Minibinder variants against a Paenibacillus DUF6468 protein

Target sequence: MGNPLKELKNSVNGLKQSIDGVKKSVEGLKEPIDEMKVNIQATLEQAKDRSEGLQSEINRMKECVEETKLVVTETKQSVMEAGEVLYTQKRYKRLLNRNRRTKPAKAGSR

Starting binder sequence: MSAEERLRMLQRKERKYRKKFRKLQKLLAKAQEAFAVERALYKSPKATDGETDEAIADYDRKAKKVLNKADELSALVDELLEEIDA

Folding the sequences together gives this model.
């Protein structure tokens, strides 16, 4: 069975790791604004370019007999990813409007 | 203090902090629920800006509470680890 104090230390270290896991779960939902800004801008540029390219590709594919399951899968994935980007963009813009424009009205402990 | 008394004291602290951790897990679940509500409102064409702002504020409050409580508990656990090594 081993040393009870050593066993207790191992158990307490496990608890500490579990607490860190809770913090990571919350922090994962609140990704850094700068990282979100860069990702949102890059994704919006890709979505714009892909939408134009997809329309052109769709027109060509109507003339082609072979549409692959991979193309359909990629299109479905892009639509799902665009939905996540729009959700993130709306949250980011609302956070910016709340945080950048909101200042303490009175001096006080922060 | 005897070695047995010290061990029992340390074990009581560990059980106490595990109780606090279970409460922290419940707070995390509430924050995750609040996040899910916020996300659903962004996808809803019927959601008002007011409803969305309230959901953001609710999540922010709950998330901050989770992080603050986690920091407090982590500090207590660090102290207990030092007591075990002492």
């Amino acid at each position: 069975m081993g040393n009870p104090l050593k066993e207790l230390k191992n158990s307490v270290n496990g608890l500490k790791q579990s607490i860190d896991g809770v913090k990571k779960s919350v922090e994962g939902l609140k990704e850094p604004i700068d990282e979100m800004k860069v990702n949102i801008q890059a994704t919006l540029e890709q979505a714009k370019d892909r939408s134009e390219g997809l329309q052109s590709e769709i027109n060509r594919m109507k003339e082609c007999v072979e549409e692959t399951k991979l193309v359909v899968t990629e299109t479905k994935q892009s639509v799902m990813e665009a939905g996540e980007v729009l959700y993130t963009q709306k949250r980011y813009k609302r956070l910016l409007n709340r945080n950048r424009r909101t200042k303490p009205a009175k001096a006080g402990s922060r | 203090m005897s070695a047995e008394e010290r061990l029992r004291m340390l074990q009581r602290k560990e059980r106490k902090y595990r109780k606090k951790f279970r409460k922290l897990q419940k707070l995390l679940a509430k924050a995750q629920e609040a996040f899910a509500v916020e996300r659903a409102l962004y996808k809803s064409p019927k959601a008002t800006d007011g409803e969305t702002d309230e959901a953001i504020a609710d999540y922010d409050r709950k998330a901050k509470k989770v992080l603050n409580k986690a920091d407090e508990l982590s500090a207590l656990v660090d102290e207990l680890l030092e007591e075990i090594d002492a």

The target is a DUF6468 domain-containing protein from Paenibacillus, or possibly one domain of it. The binder is an 86-residue minibinder with two helices. All structures and binding outcomes here are computed predictions, with none measured in an experiment.

At the start, both binder helices lie along a helical stretch of the target from Pro4 to Leu29, where lysines and serines flank a stripe of hydrophobic side chains. The middle of the binder chain also meets target residues between Glu84 and Arg98. Each variant is made from and compared with the working design, the best so far.

1. Q: What does p.Leu7Ile/p.Asp85Trp do to the starting binder? A: Computed binding goes down sharply, and both edits are dropped. Binder Leu7 rests against target Pro4 and Leu5, while binder Asp85 forms a salt bridge with target Lys9. Isoleucine changes the hydrophobic shape and tryptophan replaces a charge with bulk, but the variant cannot be placed reliably on the target, and neither edit can be blamed alone.

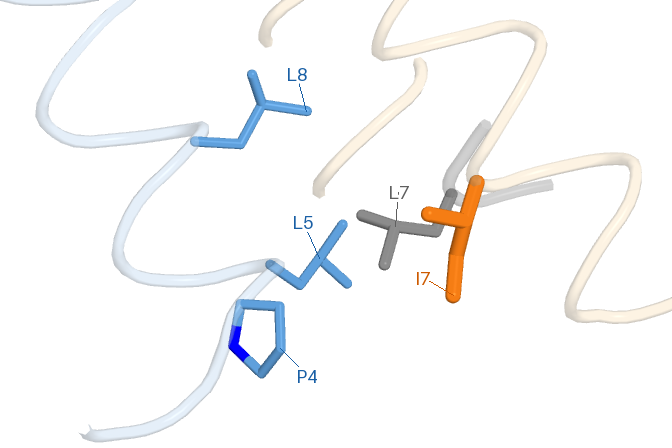
Close-up of p.Leu7Ile laid onto the earlier pose, with the old side chain gray, the new one orange, and target Pro4, Leu5 and Leu8 blue. These views use one predicted model apiece and draw its polar contacts as dashes; some don't hold up in repeat predictions, and the text doesn't count them.

2. Q: How does p.Leu73Met, in the second helix, fare? A: Predicted binding is about the same, so leucine stays. Either side chain lies against target Ile19, suggesting that both supply enough hydrophobic surface. Elsewhere the binder gains contact with target Ile33 and loses some with target Tyr87 and Arg91.

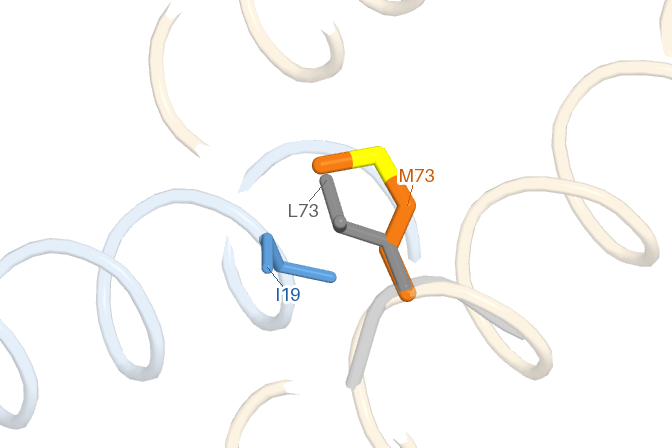
Close-up of p.Leu73Met beside target Ile19, with the old binder laid onto the new pose.

3. Q: What follows from p.Leu28Glu in the first helix? A: Computed binding holds roughly steady, and the edit is not kept. Leucine touches target Val22 and Ser25, whereas glutamate keeps the valine contact and hydrogen bonds to the serine. Having a polar partner may make up for its weaker hydrophobic character.

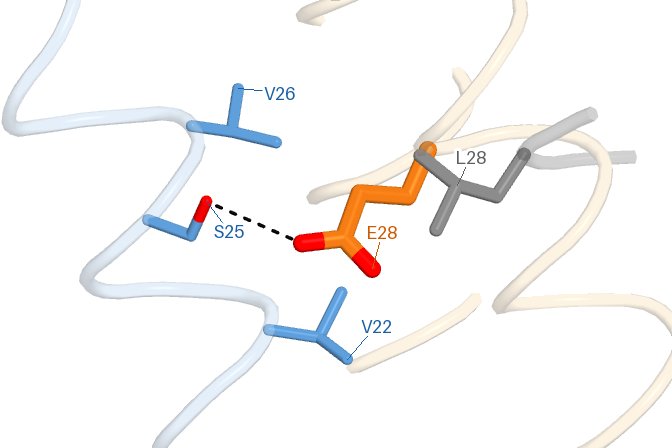
The edit p.Leu28Glu with target Val22, Ser25 and Val26.

4. Q: What about p.Tyr59Phe/p.Lys64Asp, both in the second helix? A: Predicted binding is stronger, and this becomes the working design. Binder Tyr59 touches target Leu29, while Phe59 also reaches target Lys30 and Ile33. Binder Lys64 has no lasting partner, but Asp64 forms a salt bridge with target Lys30. The bridge from binder Glu38 to target Arg91 disappears. Closer ring packing and complementary charge could each help, though their shares cannot be separated.

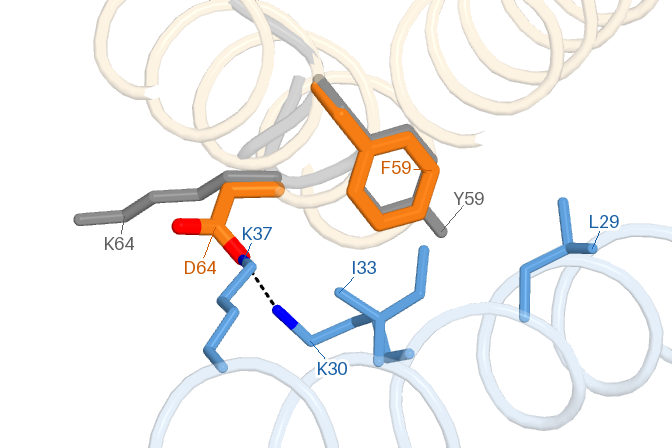
The edits p.Tyr59Phe/p.Lys64Asp with target Leu29, Lys30, Ile33 and Lys37, the old binder laid onto the new pose.

5. Q: How does the same position respond to p.Phe59Trp? A: Computed binding goes down, so phenylalanine remains. Tryptophan still meets target Leu29 but loses target Lys30 and Ile33, and binder Ala63 also parts from that lysine. The larger ring probably fits this space less well.

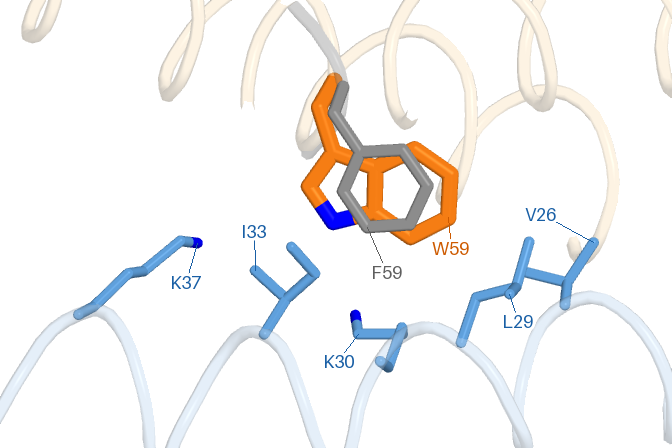
The edit p.Phe59Trp among target Val26, Leu29, Lys30, Ile33 and Lys37.

6. Q: What happens with p.Phe35Ile in the first helix? A: There is little change in predicted binding, and phenylalanine is retained. Both residues contact target Leu29 and Ile33, so hydrophobic character seems to matter more here than an aromatic ring.

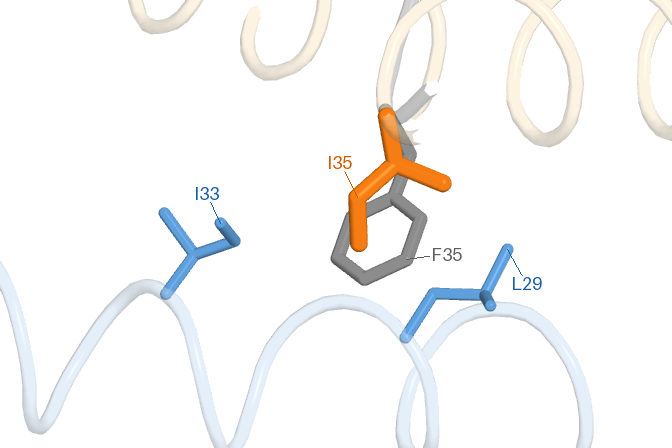
The edit p.Phe35Ile beside target Leu29 and Ile33.

7. Q: Where does p.Ile56Gln/p.Val66Lys, in the second helix, leave the design? A: Predicted binding is far weaker, and the pair is discarded. In the working design, Ile56 lies against target Lys37 and Val66 against target Val26. The variant has no dependable bound arrangement to inspect. A lysine facing the hydrophobic stripe could be costly, as could a polar glutamine, but neither is tested alone.

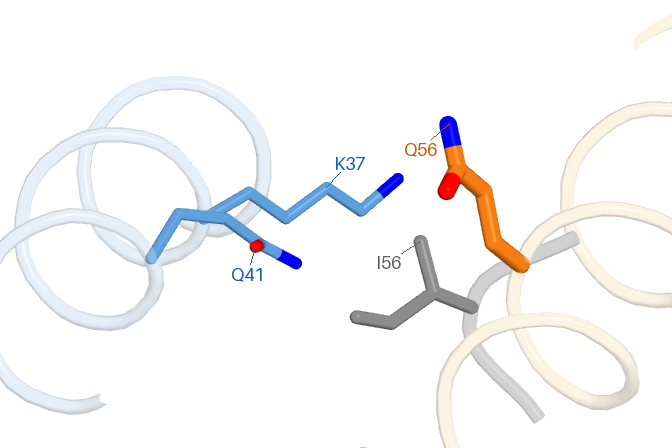
Close-up of p.Ile56Gln laid onto the earlier pose, with target Lys37 and Gln41.

8. Q: What is the effect of p.Asp78Glu, further along that helix? A: Computed binding is essentially unchanged, so aspartate stays. The longer glutamate preserves the salt bridge to target Lys16 and also leans against it, while binder Ser74 loses its hydrogen bond to that lysine. Either acid appears to serve.

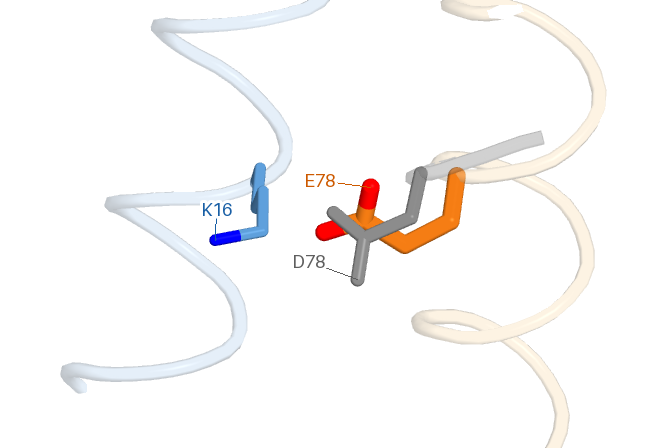
The edit p.Asp78Glu beside target Lys16.

9. Q: How does p.Arg18Met/p.Phe21Glu in the first helix compare? A: Predicted binding is weaker, and neither edit goes forward. Binder Arg18 hydrogen bonds to target Ser11 and touches target Leu15, whereas methionine only grazes them. Binder Phe21 covers target Leu15, Ser18, Ile19 and Val22, whereas glutamate gives up the isoleucine and valine and hydrogen bonds to the serine. Lost hydrophobic cover is a plausible cause, although the paired edits leave this open.

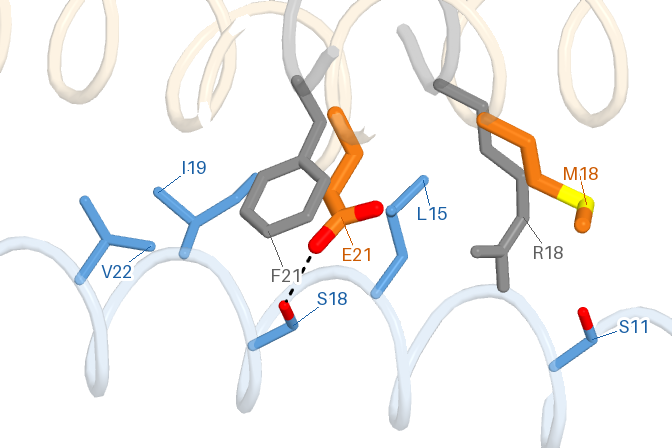
The edits p.Arg18Met/p.Phe21Glu with target Ser11, Leu15, Ser18, Ile19 and Val22.

10. Q: What does p.Arg6Val do near the binder's N terminus? A: Computed binding goes down, and arginine is kept. It merely brushes target Leu5, and valine has no consistent target contact. The contacts do not explain this loss.

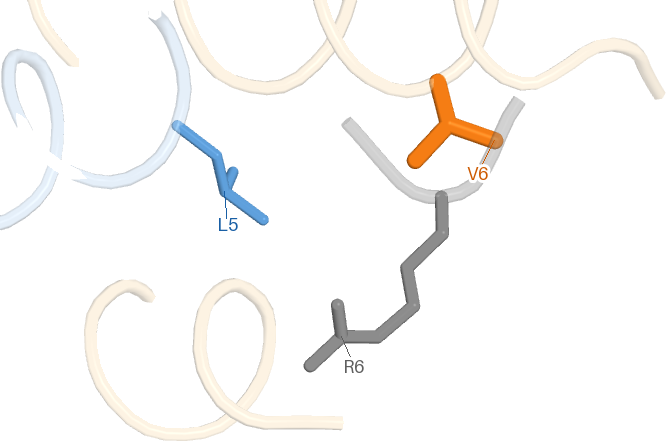
The edit p.Arg6Val near target Leu5.

11. Q: And p.Asp53Leu, early in the second helix? A: Computed binding goes up, and the edit joins the working design. Aspartate by now has no steady partner, whereas leucine settles against target Ile40. Binder Asp49 and Thr52 also come to touch that isoleucine, and binder Arg39 meets target Met36. Leucine probably helps extend the interface along the hydrophobic stripe.

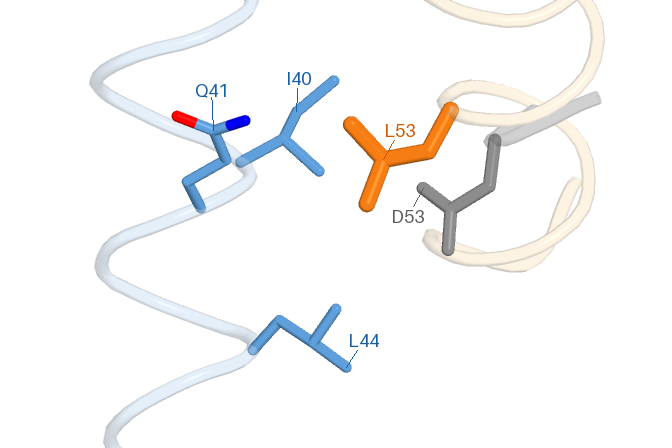
The edit p.Asp53Leu with target Ile40, Gln41 and Leu44, the old binder laid onto the new pose.

12. Q: What comes of p.Arg18Gln? A: Predicted binding stays about level, and arginine remains. Glutamine keeps the contact with target Leu15 but loses the hydrogen bonds to target Ser11. Those bonds seem to contribute little, which points suspicion toward the glutamate in variant 9.

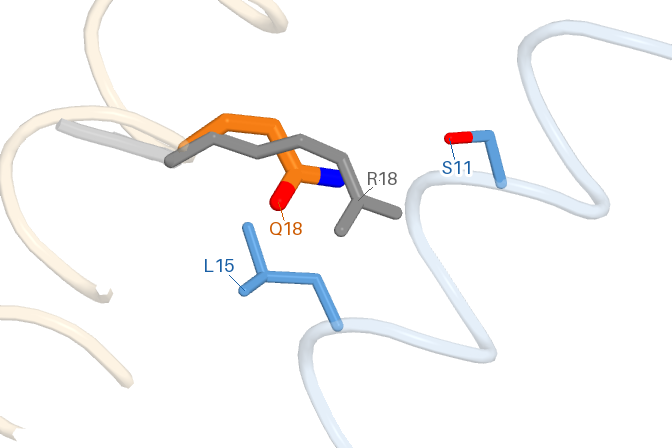
The edit p.Arg18Gln beside target Ser11 and Leu15.

13. Q: How does the design take p.Ile56Met? A: Computed binding hardly moves, so isoleucine stays. It touches target Ile33 and Lys37, and the longer, more flexible methionine adds target Met36 and Ile40. Touching more residues need not strengthen predicted binding.

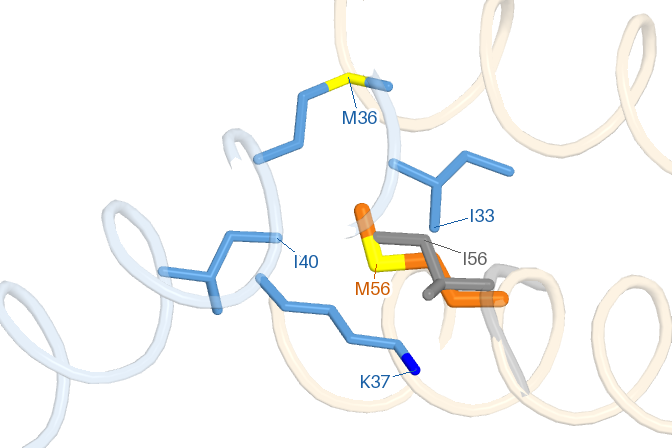
The edit p.Ile56Met among target Ile33, Met36, Lys37 and Ile40.

14. Q: What results from p.Leu28Tyr/p.Ile84Val, one edit in each helix? A: Predicted binding is much as before, and the pair is not adopted. Binder Tyr28 keeps leucine's contacts with target Val22 and Ser25 and adds target Val26. Binder Val84 still meets target Leu5, Leu8 and Lys9 but falls short of target Val12. Both edits may be neutral, or their effects may cancel.

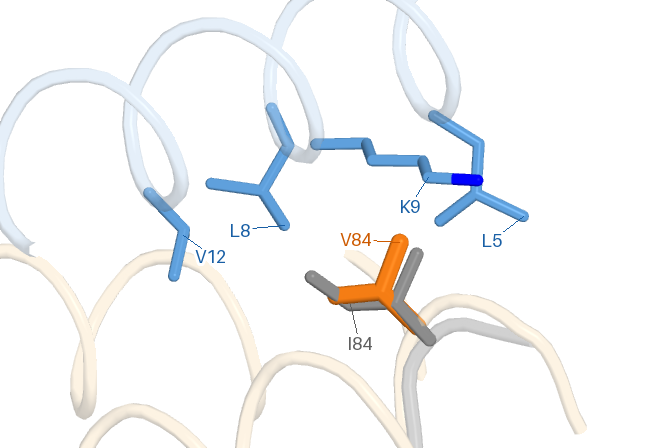
The edit p.Ile84Val with target Leu5, Leu8, Lys9 and Val12.

15. Q: What does p.Glu38Ala do late in the first helix? A: Predicted binding is stronger, and the edit is carried forward. Glutamate lies against target Ile33, while alanine only skims target Ile33 and Met36, and binder Tyr42 gains contact with target Asn39. Removing a charge from beside hydrophobic residues may let the helices settle together more comfortably.

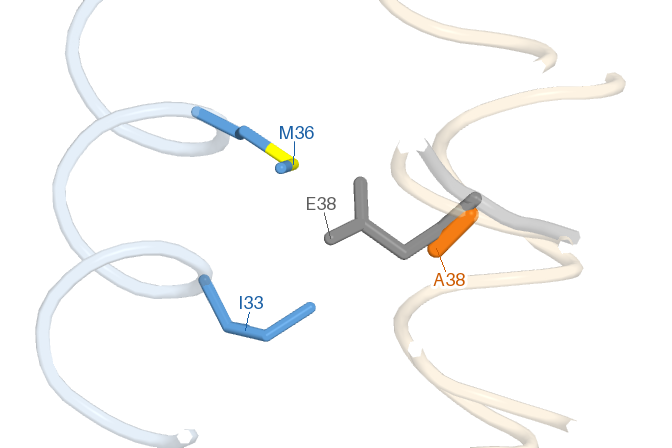
The edit p.Glu38Ala beside target Ile33 and Met36.

16. Q: How does p.Arg18Val fare? A: Computed binding is about the same, and the working design stands. Valine gives up arginine's hydrogen bonds to target Ser11 and makes only glancing contact with target Leu15. As with glutamine, this suggests that the position bears little of the load.

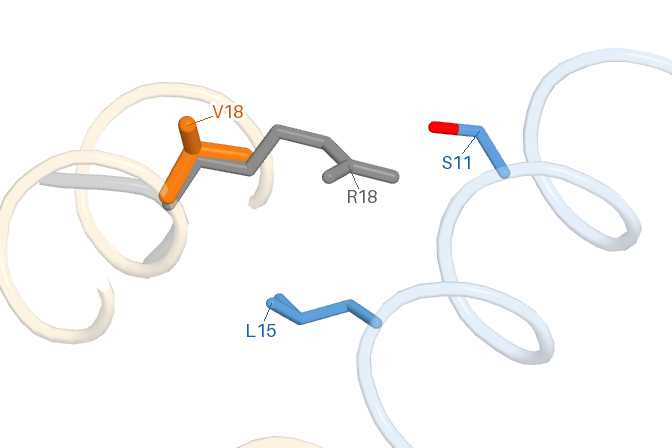
The edit p.Arg18Val beside target Ser11 and Leu15.

The best design overall is variant 15, which carries p.Glu38Ala/p.Asp53Leu/p.Tyr59Phe/p.Lys64Asp. Its predicted binding is far stronger than that of the starting binder, and its interface is modelled with confidence.

Final binder sequence: MSAEERLRMLQRKERKYRKKFRKLQKLLAKAQEAFAVARALYKSPKATDGETLEAIADFDRKADKVLNKADELSALVDELLEEIDA

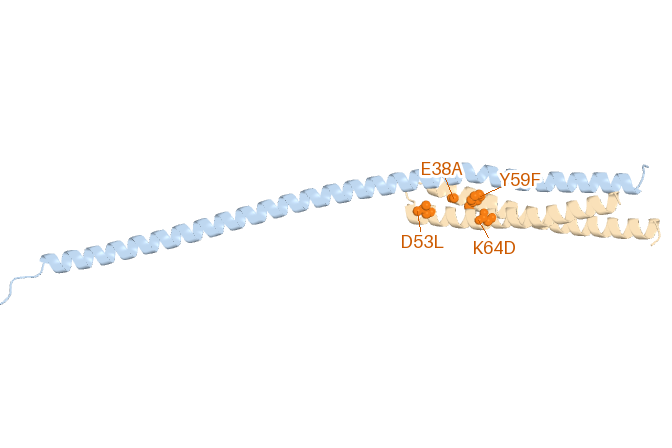
The whole final complex, with the target pale blue, the binder pale orange, and side chains that differ from the start as orange spheres.

What, then, does this target want? The predictions favor a binder that covers the hydrophobic stripe all along target Pro4 to Leu44, with no need for the early contacts around target Arg91. Binder Leu7 and Ile84 cover one end, near target Leu5. In the middle, binder Phe21 spans target Leu15 to Val22, and binder Val66 meets target Val26. These positions were edited only in pairs, so their individual importance is inferred. Further along, the predictions favor phenylalanine at binder position 59, leucine at 53 opposite target Ile40, and a small alanine at 38.

Beside the stripe, the favored design sets acids against lysines: binder Asp60, Asp64, Asp71, Asp78 and Asp85 pair with target Lys37, Lys30, Lys23, Lys16 and Lys9, respectively. Binder positions 35, 56 and 73 accept the other hydrophobic side chains tried, 78 takes either acid, and 18 and 28 tolerate varied chemistry.

The predictions argue against tryptophan at binder position 59, acids at 38 and 53, and, for unclear reasons, valine at 6. More tentatively, they advise against putting charges at 21 or 66, which face the stripe, or giving up the acid at 85.